The target is a bacterial SgcJ/EcaC family oxidoreductase.

Target sequence: MAVEKLYDDAWNQGDAGMLSSFFTPDAVIINPHGEVVEGRDEFKDLMGSLFLSRFKGSIHESKILRIHFLQGGVAVVDGEATVTEMSEQGDRSVTVVRFTDVMVKDSGRWLISDTRAYVFAPNQQS

Starting nanobody, numbered sequentially along the chain: QVQLQESGGGLVQAGGSLRLSCAASGSILRINMMGWYRQAPGKQRELVAHSLSETRLVYADSVKGRFTISRDNAKNTVYLQMNSLKPEDTAVYYCNALIRRPNNVLKLYWGQGTQVTVSS

Co-folded model of the target and the binder:
Amino acid sequence: MAVEKLYDDAWNQGDAGMLSSFFTPDAVIINPHGEVVEGRDEFKDLMGSLFLSRFKGSIHESKILRIHFLQGGVAVVDGEATVTEMSEQGDRSVTVVRFTDVMVKDSGRWLISDTRAYVFAPNQQS
Amino acid sequence: QVQLQESGGGLVQAGGSLRLSCAASGSILRINMMGWYRQAPGKQRELVAHSLSETRLVYADSVKGRFTISRDNAKNTVYLQMNSLKPEDTAVYYCNALIRRPNNVLKLYWGQGTQVTVSS
């Protein structure tokens, strides 16, 4: 299923309503800094604000690396997302994060119940 | 709980100035971002200015050079200095803040809004 493409399209259109619709109502989203957003409505409000400010004109591209189907209509999806932002000074910033989504099938649709975005440690420190 | 309170709105003649303030109070671990939006009757809410950090500021094209956003982190307050006001700046102005609460939960909070009316 091409949920990741639809997600990218919603982000790239700045459509917080469509973007948030891919989540369960009680979804939990954790970012690479360990900050937690609780609920689809809270995520919609946050992304609506960001699409008017920080993420205005940004490009989100994702690719799926692995899908692991579990019993009971649950799947674990690993992927990589790239967000390209343009600063007011014209500087281009590219952020790459890994994500893991727990997805549940509800009435024939796969929805994200939990997402964790993270980065791998860059190097050993000594 | 967290609350945002705007002040400083009012009626002003074209070419005039106003300064808006928005103070956040309550159970706040950190304020990640604060900003100003506006909504005129029959129109969608639009960005005016946002302070994504002390050094990363975003302005709508329609207000660049006329409006200045600033923050006082010690007071959890954001300001909007509005100069050279035009009738098309008439709107309800809302502040928002992305706030990290003590349990590491992020939530976006909105103020109730303050009316700015610019007469010609």

All structures and binding effects described here are computed, and none has been measured.

What happens when the starting nanobody takes N32L in CDR1 and R100K in CDR3?

Result: Predicted affinity is higher, and this variant becomes the working design. Binder position 32 trades a hydrogen bond to target E35 for a glancing contact, while lysine keeps the arginine's packing and salt bridge with E35. The hydrogen bond seems dispensable, but the contacts do not explain the gain.

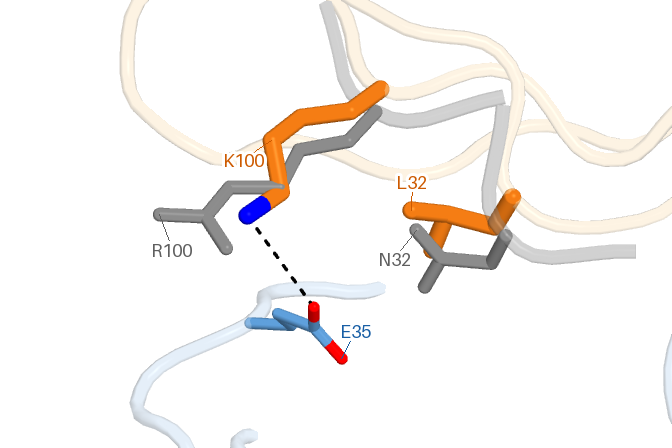
R100K and N32L near target E35, with old side chains gray, new ones orange and target residues blue. In every panel, a dashed line is a polar contact in that particular model; the text counts only contacts that most of the models share.

How does the working design respond to N104W and L108K, both in CDR3?

Result: The variant is a far poorer predicted binder and is dropped. Binder N104 had hydrogen-bonded to the backbone of target G34 and V36, and binder L108 had rested against target D45. The variant cannot be placed reliably, so any clash from the bulky tryptophan is conjecture.

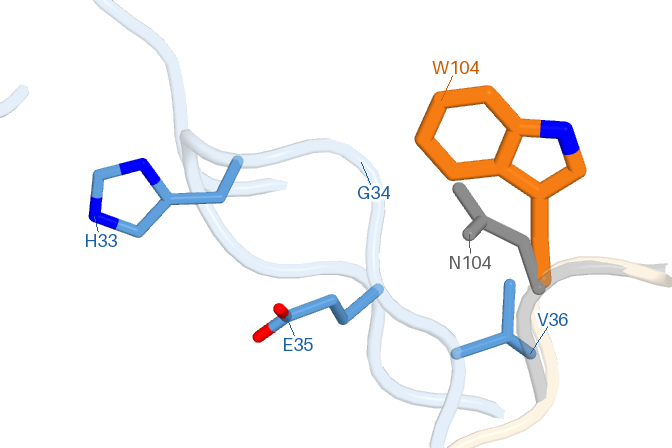
N104W with target H33, G34, E35 and V36.

What about L98V and N104D in CDR3?

Result: Predicted affinity is lower, so neither edit is kept. Valine still reaches target L46. Aspartate retains the backbone bond to target V36 but loses asparagine's contacts with G34 and E35, possibly because a negative charge sits poorly beside E35. Binder K100 also loses target E35, and binder W110 its hydrogen bond to target D45.

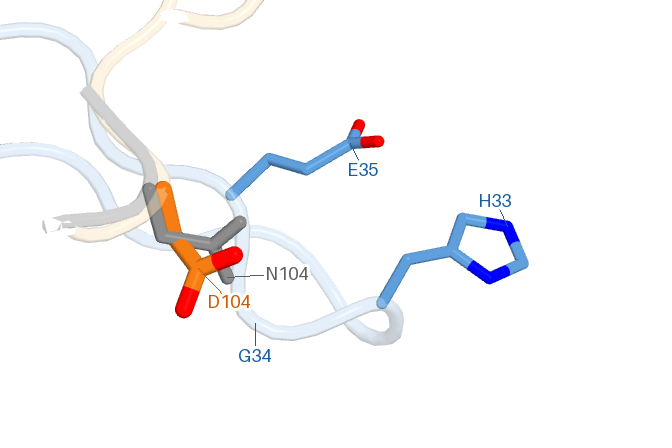
N104D with target H33, G34 and E35.

What follows from L32T in CDR1 with L52G in CDR2?

Result: The variant scores far below the working design, which stays. Threonine loses the faint contact with target E35, and glycine has no side chain to lay against target R54. Binder Y37, L47 and K64 also lose contacts with target S49, S53 and E88, respectively, suggesting that binder L52 may support this side of the interface.

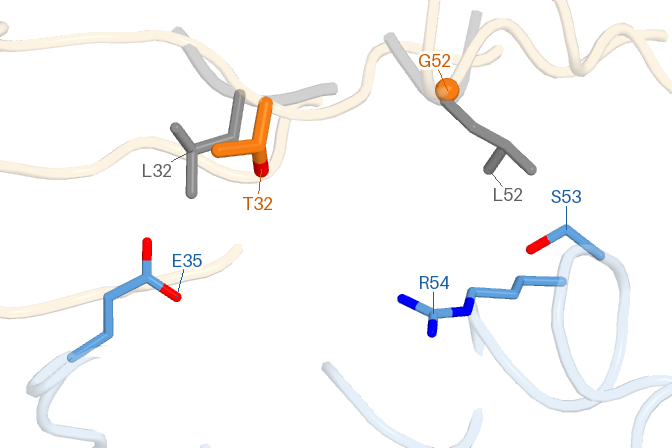
L52G and L32T with target E35, S53 and R54.

How do the adjacent CDR3 edits V105S and L106F fare?

Result: They are predicted to weaken binding sharply and are discarded. Binder V105 had leaned on target E38, while binder L106 lay against target E35 and made a backbone hydrogen bond with V36. No dependable binding arrangement emerges, leaving the roles of the small serine and large ring unresolved.

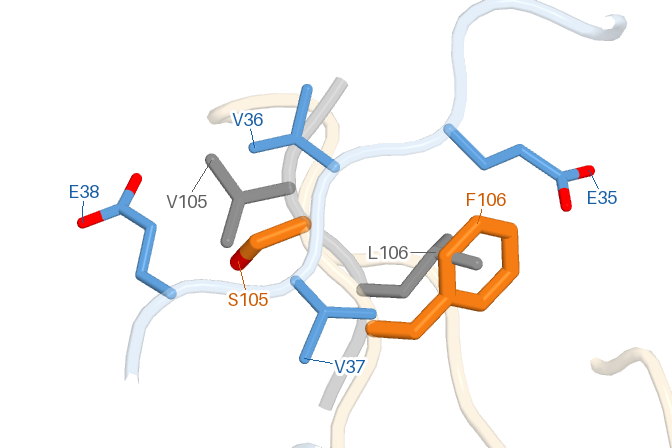
L106F and V105S with target E35, V36, V37 and E38.

What is the effect of R56S in CDR2 with L106Q in CDR3?

Result: Predicted affinity is much lower, and the working design stands. Serine cannot reproduce binder R56's salt bridge to target E85, though it removes a like charge near target R54. Glutamine puts a polar group where leucine lay along the target strand. The new contacts are unknown because the modelled placement is uncertain.

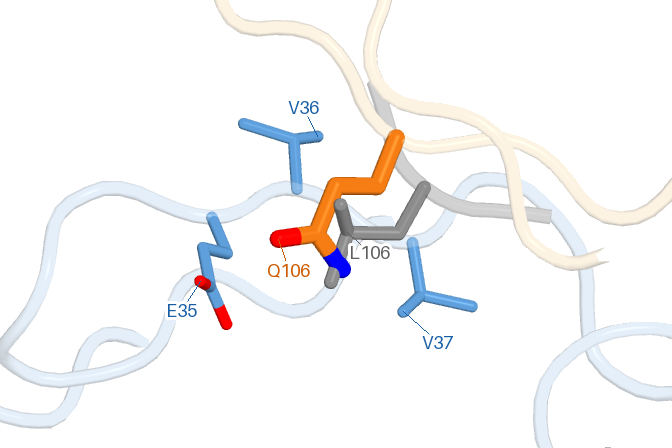
L106Q with target E35, V36 and V37.

Where do N104R and L108P in CDR3 leave the design?

Result: This is a much poorer predicted binder, and it is set aside. Arginine might seem suited to target E35, but it replaces an asparagine bonded to the target backbone. Proline, replacing the leucine against target D45, could distort the loop. With no trustworthy complex, neither idea can be checked.

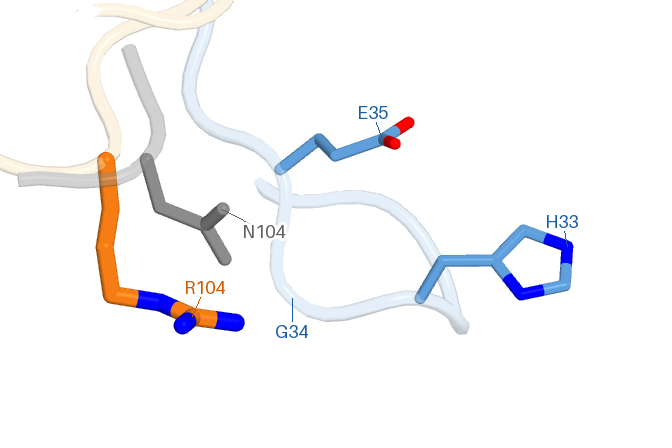
N104R with target H33, G34 and E35.

What if CDR3 takes V105M together with L106F?

Result: The variant scores well below the working design and is not kept. Both residues that lay against the target's E35 to E38 stretch grow larger, and the binder again finds no reliable position. Phenylalanine has now done badly with two different neighbours, which casts suspicion on the ring without isolating it.

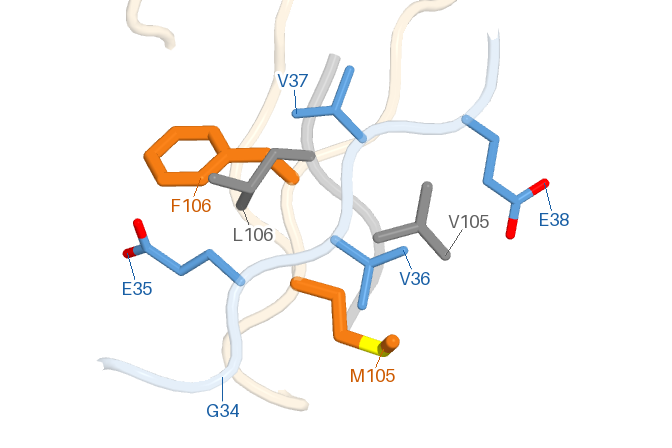
L106F and V105M with target G34, E35, V36, V37 and E38.

How does M33I in CDR1 combined with K100L in CDR3 compare?

Result: The pair is predicted to weaken binding and is dropped. Isoleucine only grazes target L50, which methionine had pressed against. Leucine still touches target E35 but cannot form a salt bridge. Binder Y37 and N96 each lose a hydrogen bond to target S49, and new contacts from binder H50 and V58 around target S53 apparently do not compensate.

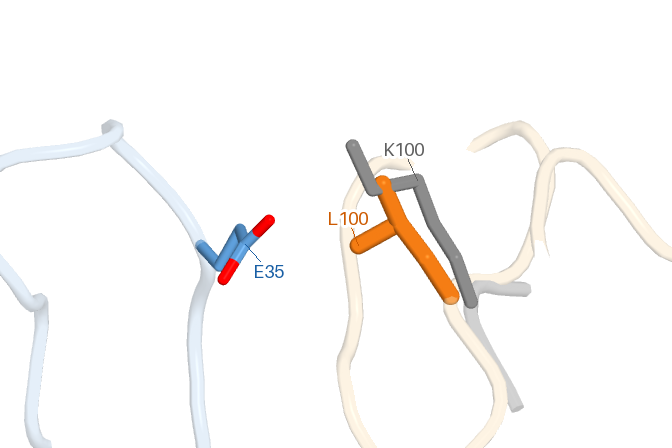
K100L with target E35.

What comes of V58I in CDR2 and P102E in CDR3?

Result: The variant is a better predicted binder and becomes the working design. Isoleucine, one carbon larger, reaches target E88, which valine did not steadily touch in the previous working design. Binder position 102 makes no lasting contact before or after. The added packing is a plausible cause, though an effect on CDR3's shape is also possible.

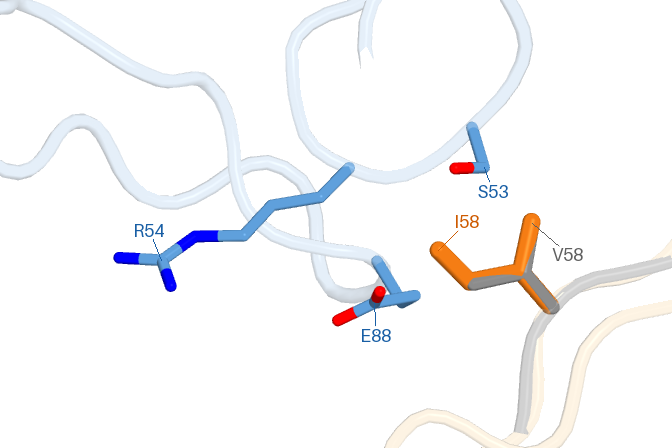
V58I with target S53, R54 and E88.

What do N96T and V105T in CDR3 do?

Result: Predicted affinity is far lower, so both are discarded. Threonine at binder position 96 loses the hydrogen bond to target S49, while threonine at 105 touches target V36 as well as E38. Binder H50 picks up target S49, but binder K100 loses target E35 and binder N104 its backbone bond to target V36. CDR3 may be sitting less well along the strand.

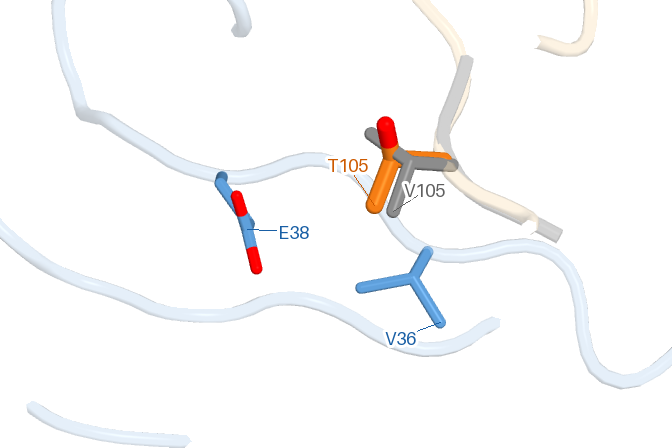
V105T with target V36 and E38.

How does R56S in CDR2 fare alongside K107Q in CDR3?

Result: The variant scores below the working design, which is retained. Binder R56, here bridging to target E88, and binder K107, just brushing target E42, give way to neutral residues with no steady contact. Losing positive charge near these glutamates probably costs more than is gained by easing repulsion from target R54.

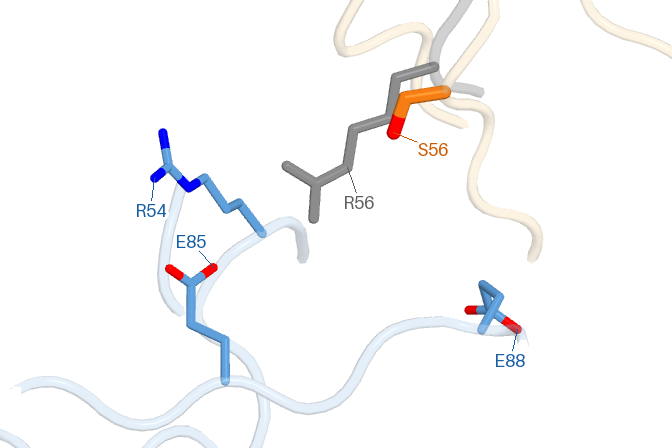
R56S with target R54, E85 and E88.

What happens with V105K and L106R in CDR3?

Result: Binding is predicted to weaken greatly, and the edits are not carried forward. Lysine forms a salt bridge with target E38, arginine forms one with E35 while also touching V37, and binder K107 gains one with target E42. Binder K100, however, loses target E35. Arginine may be competing for that glutamate, so extra salt bridges need not mean a net gain.

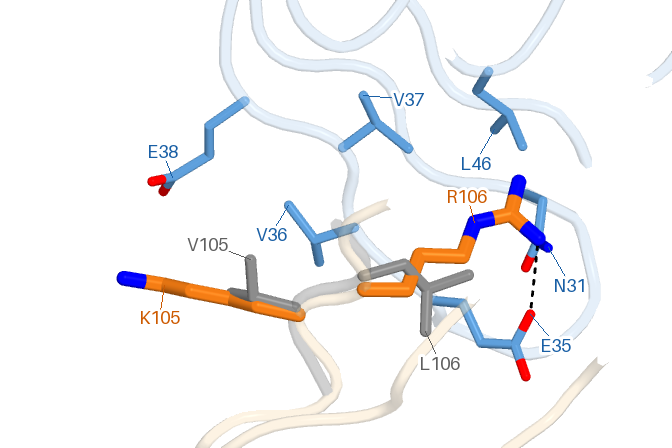
L106R and V105K with target N31, E35, V36, V37, E38 and L46.

What is the outcome of R56L in CDR2 with L108W in CDR3?

Result: The variant is a far poorer predicted binder and is dropped. Leucine gives up the salt bridge to target E88 and touches S53 instead. Tryptophan keeps target D45 and adds contacts with E42 and S49, but the binder shifts, and its Y37 loses target S49 and L52. The large ring may be displacing the framework from the helix.

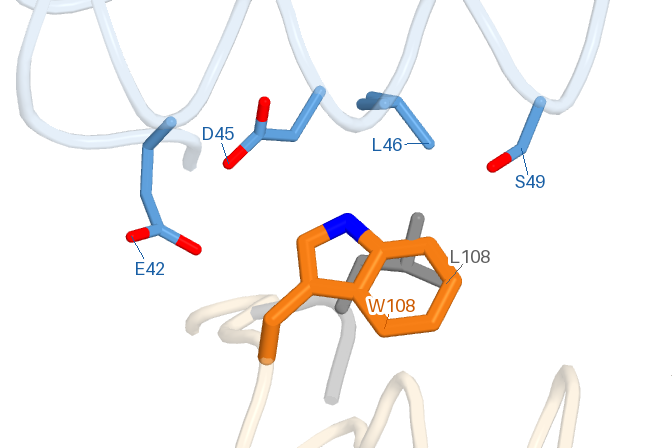
L108W with target E42, D45, L46 and S49.

How do L52K in CDR2 and V105W in CDR3 perform?

Result: Predicted affinity is much lower, leaving the working design unchanged. Lysine replaces leucine's packing against target R54 with a like charge beside it, a likely penalty. Tryptophan touches target V36 as well as E38, but its own effect cannot be separated.

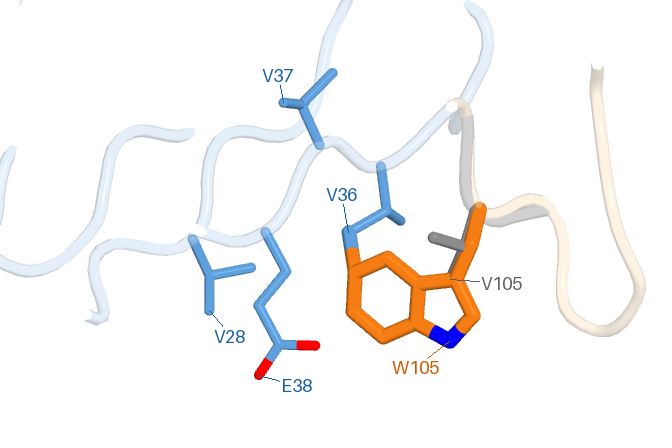
V105W with target V28, V36, V37 and E38.

What about V105R with L106I in CDR3?

Result: This variant scores above the working design and replaces it. Arginine adds a salt bridge to target E38. Isoleucine keeps the contact with target E35 and the backbone bond to V36, and also reaches V37. Binder K107 bridges to target E42, and binder L108 gains target L46. Unlike with V105K and L106R, binder K100 keeps target E35, which may explain the difference.

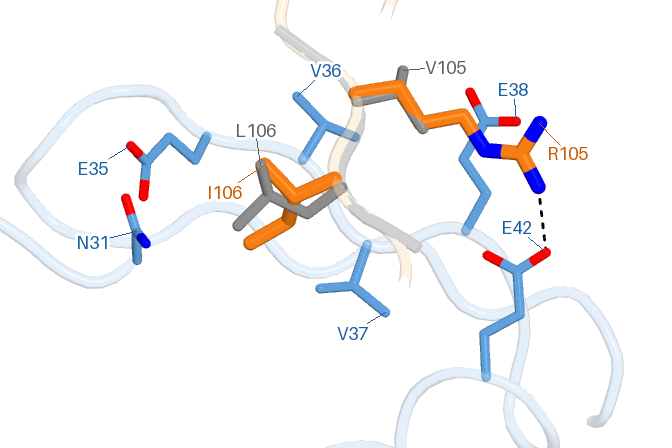
L106I and V105R with target N31, E35, V36, V37, E38 and E42.

The best design overall carries N32L, V58I, R100K, P102E, V105R and L106I. It is a far better predicted binder than the start, and its interface is modelled with confidence.

Final sequence: QVQLQESGGGLVQAGGSLRLSCAASGSILRILMMGWYRQAPGKQRELVAHSLSETRLIYADSVKGRFTISRDNAKNTVYLQMNSLKPEDTAVYYCNALIKRENNRIKLYWGQGTQVTVSS

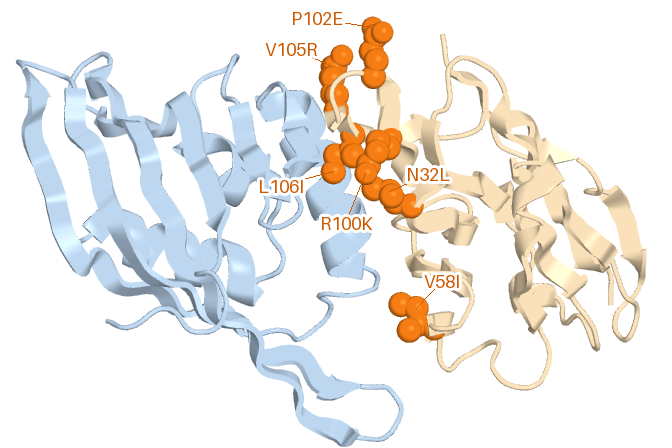
The final complex, with the target pale blue, the binder pale orange and side chains that differ from the start as orange spheres.

The predictions favor a CDR3 that pairs with the target's G34 to E38 strand and meets the nearby acids with well-placed positive charges: binder K100 for target E35, R105 for E38 and K107 for E42. They favor asparagine at binder position 104 and a branched aliphatic residue at 106, both bonding to the backbone of target V36.

Along the target helix, the modelled interface relies on binder Y37 and N96 hydrogen-bonding to target S49, and binder W110 to target D45. Binder M33, L98 and L108 supply hydrophobic cover for target L46 and L50. Beyond the helix, the predictions favor binder L52 against target R54, binder I58 against target E88, and binder R56 within reach of target E85 or E88.

They disfavor glycine or lysine at binder position 52, loss of the charge at 56 or 100, replacement of N104 or L108, and aromatic, polar or charged residues at 106. Because edits came in pairs, each of these preferences is an inference.